Biochemist: The target is a gammaproteobacterial 3-alpha,7-alpha,12-alpha-trihydroxy-5-beta-cholest-24-enoyl-CoA hydratase: MPITQDDVSAALAGESEEVPGNYSDRDSLLYAVAIGMGKDPLDSKELEYVCETLGNRVVPSAASVLTRASRSGANPVRDLTSKMNYVMLLHGEQRLTVHQPLPPAANTLISNRVTGVYDKGEGKGALVTSETLVKLDDGSPLYTVGSTMFYRGDGGFGGSADGAPVPHPIPDREPDVVCELSQRDDQAMVYALCGDRNPLHRDPGIAKQAGFDMPILHGLCSYGIACHAVLKTMCDYDQTRMKSFDVRFSAPVFPGETHLVEMWQDGDVVSFRTRIKERDIIAINNGRCQLDAS

The starting design is a 79-residue minibinder: MAFRELDEDDEEDAEEFVEEFEKELPEAKKELKEYMKKHPEYFSDDGYYDPDDFEEQMQNMLMELANAVYFKLLEEREE

Structure prediction before any mutation:
């Protein structure tokens, strides 16, 4: 049954319950290792992310795994999407806004909201944009994680496509820098310990049913690898410079493949994409990272 | 284009892609859903089953599967 404009109005007006959450320094360190940091044991700046006695820095993209509610609560995103056709659901975009540097461990307050519902037309689907706001327990904002979900079966409810997210353009010139990052053959086994237990990434039988000869890497692991590359090459490993990190996903990645993160800097904006060296395909596209003014 | 929207100027190609996607996806989703139902304890935070949390995790995992199949099919058509 299609959603209605009343459903959309209720979602946009919906109240989110602030629920408690937390993450530990172990969670932060595990994430950094799980995206492949620490491979060069003599890189003193990188070591500040993987060894707590050498530094207490947290990779900003860790927000994707550190958002851990201690309980369920009222959630207008879930209330809307429970009425939508999840069979045809795609995750189009991942966004991050950093409000302050992530501490190694925190007690948090977590809330969710629908920020937009866009009607692309009957047969063309609907987009739902949402945000998860995470605050420290003193109430100060820590980060906001955003997503765009594409519900291909839910268009034609009478809404507008105006204001829907558009892809960030990659500049039409050679990259200013390319950062090559390799990954472990067992990368997905390590990354799953951060919380994503989807068998698509570890069970060959499930991967085969999806038409893959082996399990694929988590898209959010590739997101973290891209974040590492930008942090390394454009931020000199200073995470306090990174204010946003937005991508679109565009191809599956297999564990053990090599990421070529291509970057363009125009003022305080880094545009980027990830090319998989072995197959010459783009796995992450339309990347946008806002840097702090230097 | 990272999240490829089908080209509006090529309606025949768009229809063929949607048909192929709709053909392949349901079988893969059925298998994943059955796996998750057999092992609900693997997909709950801290190993404790919470029906609301389980349903949200199932939808997220089905979404990741749909993404994977979608982009695999796009890659095949670009060859």
């Amino acid at each position: 049954m299609p959603i209605t404009q009343d459903d959309v109005s209720a979602a946009l007006a919906g109240e989110s319950e602030e629920v408690p959450g937390n993450y530990s320094d172990r969670d932060s360190l595990l994430y950094a290792v799980a995206i492949g940091m620490g491979k060069d044991p003599l890189d003193s700046k990188e070591l500040e992310y993987v060894c707590e006695t050498l530094g207490n820095r947290v990779v900003p993209s860790a927000a994707s795994v550190l958002t851990r509610a201690s309980r369920s609560g009222a959630n207008p995103v879930r209330d809307l999407t429970s009425k939508m056709n999840y069979v045809m659901l795609l995750h189009g975009e991942q966004r991050l806004t950093v409000h302050q540097p992530l501490p190694p461990a925190a007690n948090t307050l977590i809330s969710n909201r629908v920020t937009g519902v866009y009607d692309k037309g009957e047969g063309k689907g609907a987009l739902v944009t949402s945000e998860t706001l995470v605050k420290l327990d003193d109430g100060s904002p820590l980060y906001t994680v955003g997503s765009t979900m594409f519900y291909r079966g839910d268009g034609g409810f009478g809404g507008s496509a105006d204001g829907a997210p558009v892809p960030h353009p990659i500049p039409d010139r050679e990259p200013d820098v390319v950062c090559e990052l390799s990954q472990r053959d067992d990368q997905a086994m390590v990354y799953a310990l951060c919380g994503d237990r989807n068998p698509l990434h570890r069970d060959p039988g499930i991967a085969k049913q999806a038409g893959f000869d082996m399990p694929i890497l988590h898209g959010l692991c590739s997101y973290g690898i891209a974040c590492h590359a930008v942090l390394k090459t454009m931020c000199d490993y200073d995470q306090t410079r990174m204010k946003s990190f937005d991508v679109r996903f565009s191809a599956p990645v297999f564990p053990g493949e090599t990421h070529l993160v291509e970057m363009w800097q125009d003022g305080d904006v880094v545009s980027f994409r990830t090319r998989i060296k072995e197959r010459d395909i783009i796995a992450i596209n339309n990347g946008r990272c806002q840097l702090d003014a230097s | 284009m990272a999240f490829r929207e089908l080209d509006e100027d090529d309606e025949e190609d768009a229809e063929e892609f949607v048909e192929e996607f709709e053909k392949e996806l349901p079988e893969a989703k059925k298998e994943l859903k059955e796996y998750m139902k057999k092992h609900p304890e693997y997909f709950s935070d801290d190993g404790y089953y919470d029906p609301d949390d389980f349903e949200e995790q199932m939808q997220n995992m089905l979404m990741e599967l749909a993404n994977a199949v979608y982009f695999k099919l796009l890659e095949e058509r670009e060859e």

What is the site like?

Structural biologist: It spans strands, loops and helices. The target offers nonpolar side chains such as M88, L90, F150 and F212 among charged ones such as R152, R197 and R248. The starting binder has no reliable placement on it. All structures and binding outcomes here are computed, not measured.

Biochemist: Does E31->K make it a better binder?

Structural biologist: No, it's predicted to be about the same. Reversing this charge in the binder's first helix leaves its placement uncertain, so the start remains the running best.

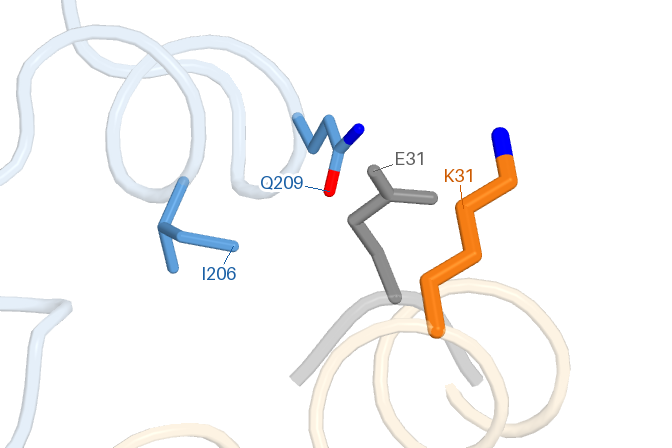
E31->K near target I206 and Q209, with the old side chain gray, the new one orange and target residues blue. Here and below, any dashes link polar atoms that lie close in one sampled model; only those that persist from model to model count as bonds in the text.

Biochemist: Any binding penalty from K72->Q?

Structural biologist: None predicted, and no bonus either. A neutral amide replaces a positive charge in the second helix, but there are still no dependable contacts to interpret. The edit is dropped.

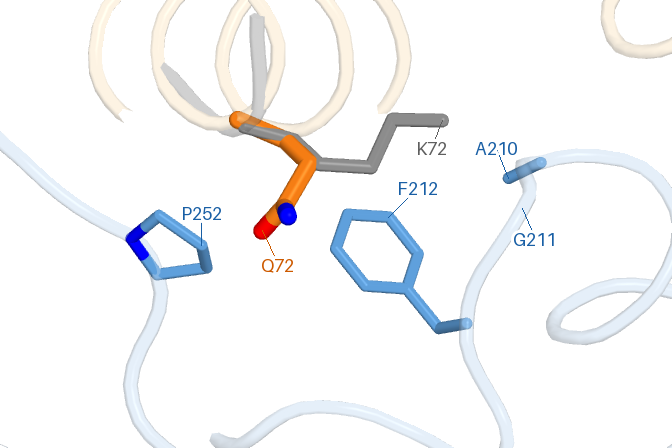
K72->Q near target A210, G211, F212 and P252.

Biochemist: Might L6->I + Y70->H + K72->L make it a weaker binder?

Structural biologist: Yes, weaker in the prediction. Neither this mutant nor the start docks convincingly, so contacts can't explain the drop. The start stays.

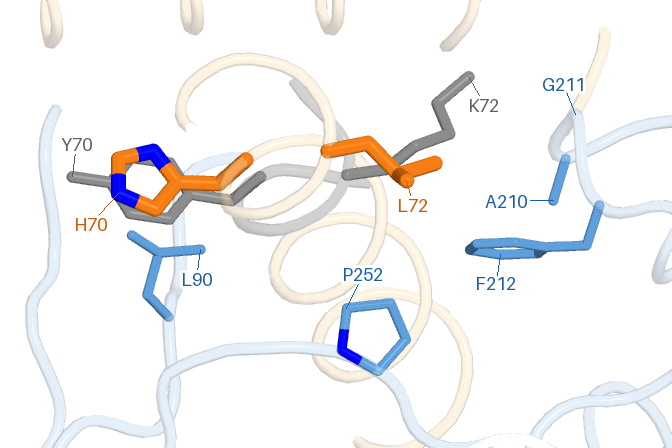
K72->L and Y70->H near target L90, A210, F212 and P252.

Biochemist: Would K72->R make the binder better?

Structural biologist: Probably, yes. It is predicted to bind better and becomes the running best. The binder now has a defined placement, with R72 hydrogen-bonding to the backbone of target A210 and resting against G211 and F212. Arginine's flat guanidinium group may combine bonding and packing here in a way lysine and glutamine don't.

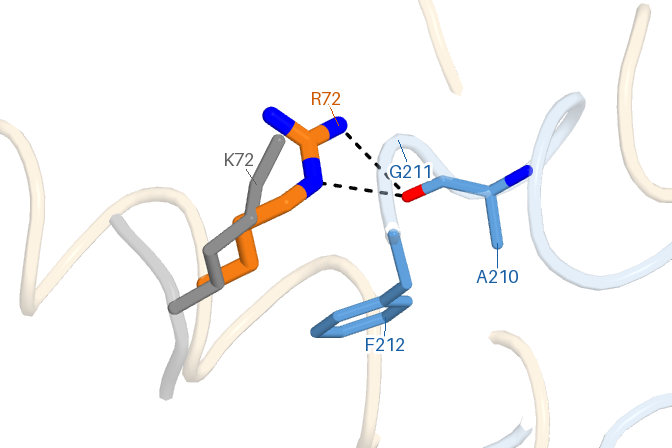
K72->R near target A210, G211 and F212.

Biochemist: Would K29->W leave it binding any differently from the running best?

Structural biologist: Yes, more weakly, as modelled. K29, in the first helix, hydrogen-bonds to the backbone of target Y86 and V87. Tryptophan touches both but loses those bonds, which may explain the cost. Binder A2 and F43 also lose contacts. K29 stays.

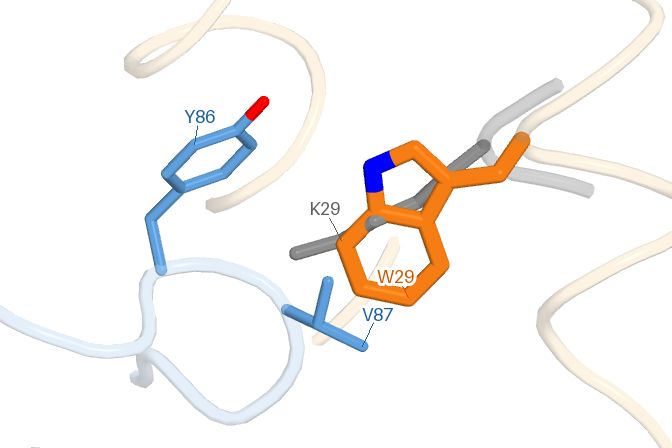
K29->W near target Y86 and V87.

Biochemist: Is the F3->D + L6->K + A68->Y mutant an upgrade or a downgrade?

Structural biologist: A large predicted downgrade, so it is discarded. The binder no longer settles into a reliable position. Previously, loop residue F3 nestled against target G92, L127, T148, F150 and R248, helical A68 met target F212, and L6 had no lasting contact. Charging an aromatic anchor or crowding alanine's space could each hurt, but the effects aren't separated.

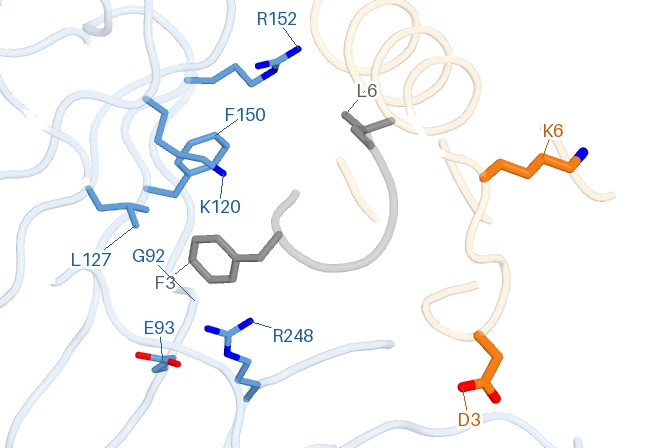
F3->D and L6->K, with the mutant overlaid on the earlier pose, near target L127, F150 and R248.

Biochemist: Does R4->Y + A66->N + Y70->F make a better binder?

Structural biologist: Yes, the prediction says it does, and all three carry forward. In the loop, R4 only grazed target S250. Y4 hydrogen-bonds to target E93 and R248, makes a backbone hydrogen bond with K120, and lies against L127 and F150. In the second helix, A66 skimmed target L89 and L90, whereas N66 hydrogen-bonds to the backbone of V87 and L89. F70 keeps tyrosine's contact with target L90.

Binder D7 and E11 also gain salt bridges to target R152 and K124, respectively. Y4 and N66 look like the contributors, though neither is tested alone.

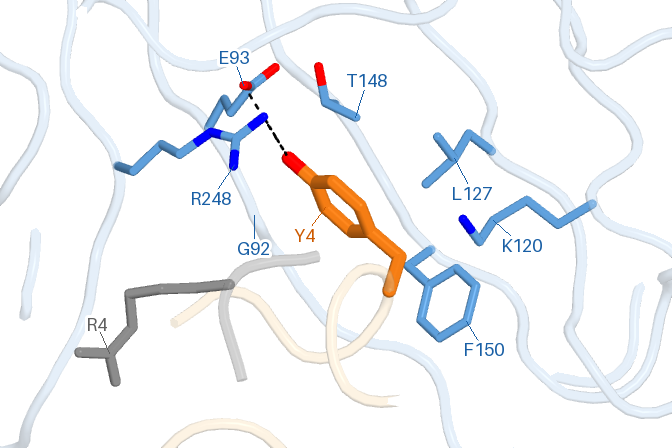
R4->Y, with the old binder overlaid on the new pose, near target E93, K120, L127, F150 and R248.

Biochemist: Any binding penalty from E31->A?

Structural biologist: None; it's a predicted bonus, and joins the running best. Alanine touches target Q209, as glutamate did. Nearby, binder Y35 gains contacts with target D203 and I206, and binder M36 with target P199, although binder K29, D50 and E56 each lose an interaction. A small, helix-friendly residue may let this stretch seat better. Lysine made no difference here, but in a binder without a defined placement.

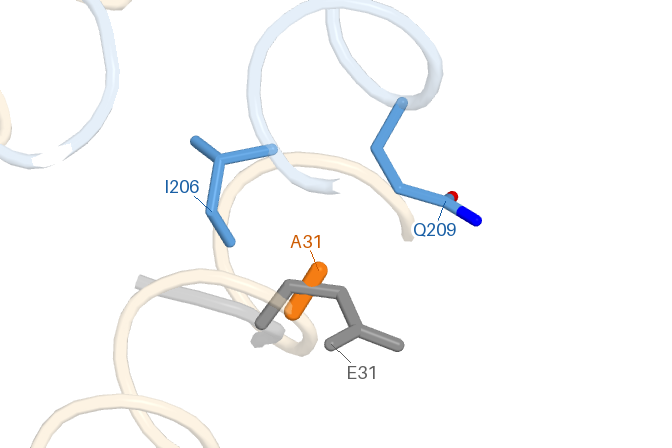
E31->A near target I206 and Q209.

Biochemist: I wonder whether E11->R + R72->H + E75->R weakens binding.

Structural biologist: Yes, it is predicted to be far weaker, and is dropped. No trustworthy docking remains. Binder E11 and E75 formed salt bridges with target K124 and R279, so arginines would put positive against positive. Histidine may also fall short of the target A210 backbone that R72 reached. Any of these could contribute.

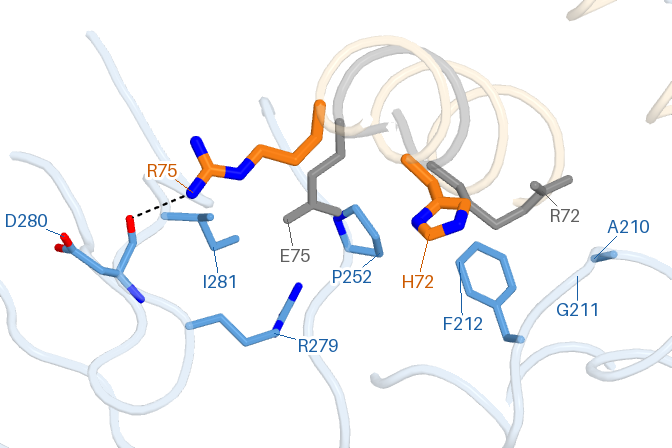
R72->H and E75->R near target A210, F212, R279 and I281.

Biochemist: Would Y4->W + E64->S + F70->I make the binder better?

Structural biologist: Probably not; the computed result is far worse, and the running best stands. W4 keeps much of tyrosine's packing but loses the hydrogen bond to target R248. In the second helix, E64 hydrogen-bonded to target N198 and H201, despite sitting near negative D196, while the shorter serine hardly reaches them. I70 still contacts target L90. The lost hydrogen bonds are plausible causes, but no single edit can be blamed.

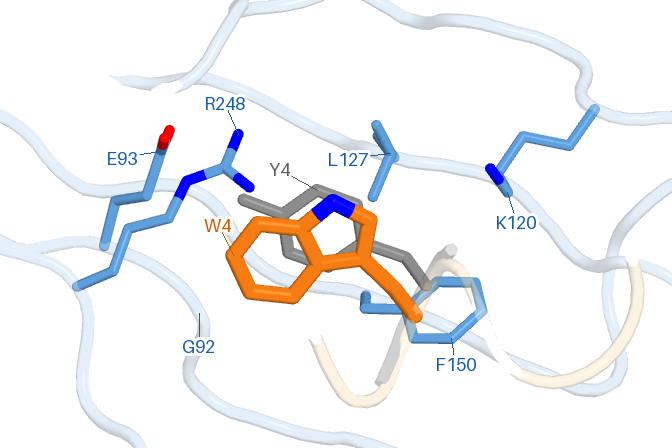
Y4->W near target K120, L127, F150 and R248.

Biochemist: Would the Y49->N mutant bind any differently from the running best?

Structural biologist: Yes, it is expected to bind more weakly. Loop residue Y49 lies against target R197 and hydrogen-bonds to the backbone of G195 and R197. Asparagine holds no stable contact, presumably being too short. Binder D50 and D52 gain contacts, while A31 and Y35 lose some. Y49 stays.

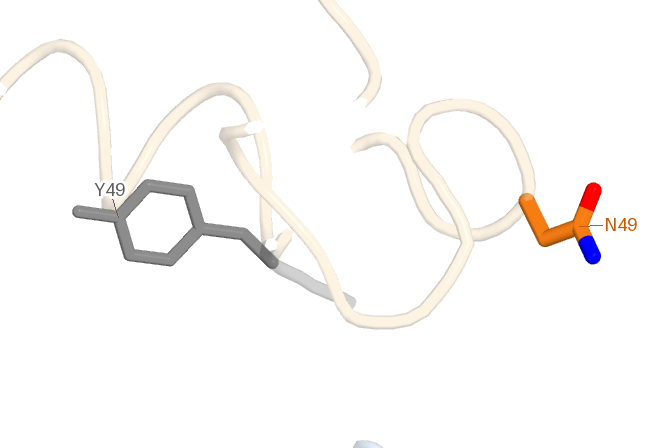
Y49->N, with the old binder overlaid on the new pose and no target residue near enough to draw.

Biochemist: For binding, is V69->I an upgrade or a downgrade?

Structural biologist: A predicted upgrade, and the new running best. Both side chains reach from the second helix to target A210. The gains appear elsewhere, with binder L25 meeting target V87 and binder N66 meeting target M88. The extra carbon may adjust how the helices sit, but the local contact alone doesn't explain it.

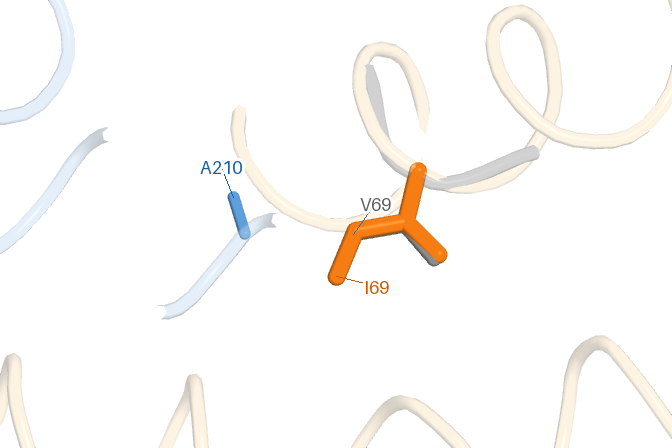
V69->I near target A210.

Biochemist: Does V18->D make a better binder?

Structural biologist: No, a far worse one in the prediction, so V18 stays. This first-helix valine sits against target M88 and R152. Aspartate forms a salt bridge with R152 but gives up M88. Binder Y4 also loses its hydrogen bond to target R248, and binder Y35 and M36 lose packing. The new charge pair apparently can't replace the nonpolar fit, perhaps because stripping water from a carboxylate is costly.

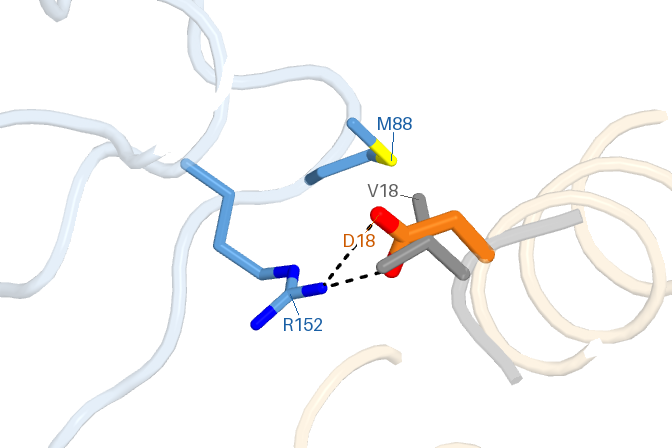
V18->D near target M88 and R152.

Biochemist: Any binding penalty from G47->A?

Structural biologist: Yes, a large predicted penalty, so glycine is retained. G47 has no persistent target contact, and alanine merely brushes target T67 and R68. But contacts shift around this binder loop: Y42 loses its hydrogen bond to the target R197 backbone, while binder F43, D46 and D50 gain interactions. Binder Y35 and M36 lose packing too. Glycine may permit a backbone shape that alanine strains.

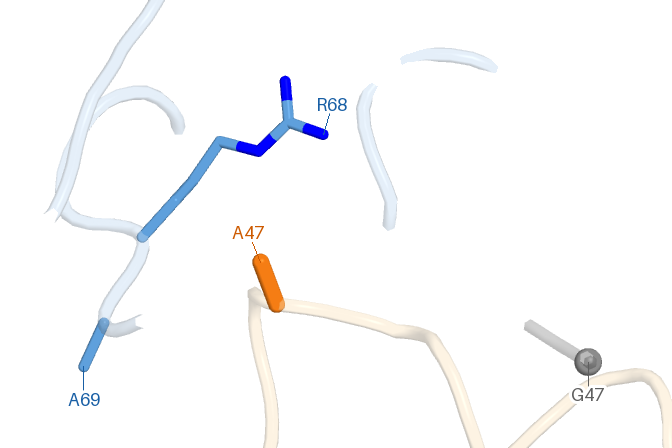
G47->A, with the old binder overlaid on the new pose, near target R68 and A69.

Biochemist: Which design is best overall?

Structural biologist: The one carrying R4->Y + E31->A + A66->N + V69->I + Y70->F + K72->R. It is predicted to bind far better than the start, with a confidently modelled interface.

Its sequence is: MAFYELDEDDEEDAEEFVEEFEKELPEAKKALKEYMKKHPEYFSDDGYYDPDDFEEQMQNMLMELNNAIFFRLLEEREE

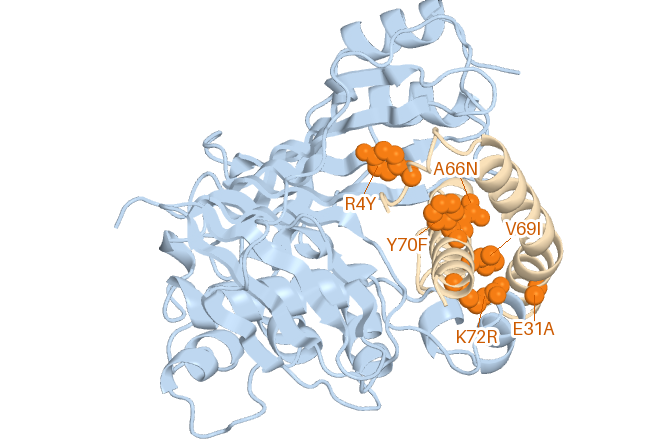
The final complex, with the target pale blue, the binder pale orange and side chains that differ from the start as orange spheres.

Biochemist: What does this target want from a binder?

Structural biologist: The predictions favor aromatics at binder positions 3 and 4 against the target's strands, with Y4 also bonding to target R248. They favor side chains that reach the target's backbone, notably K29, Y49 and R72, and probably N66. Nonpolar residues suit the packing positions: valine at 18, alanine at 31 and isoleucine at 69.

Evidence from combined edits also supports keeping E11 and E75 opposite positive target residues, E64 reaching target N198 and H201, a small residue at 68 and phenylalanine at 70.

The predictions disfavor trading hydrogen bonds for bulk, shortening Y49, or putting aspartate at 18 even when it gains a salt bridge. They also favor leaving glycine at 47, where a residue with no steady target contact may still shape the interface.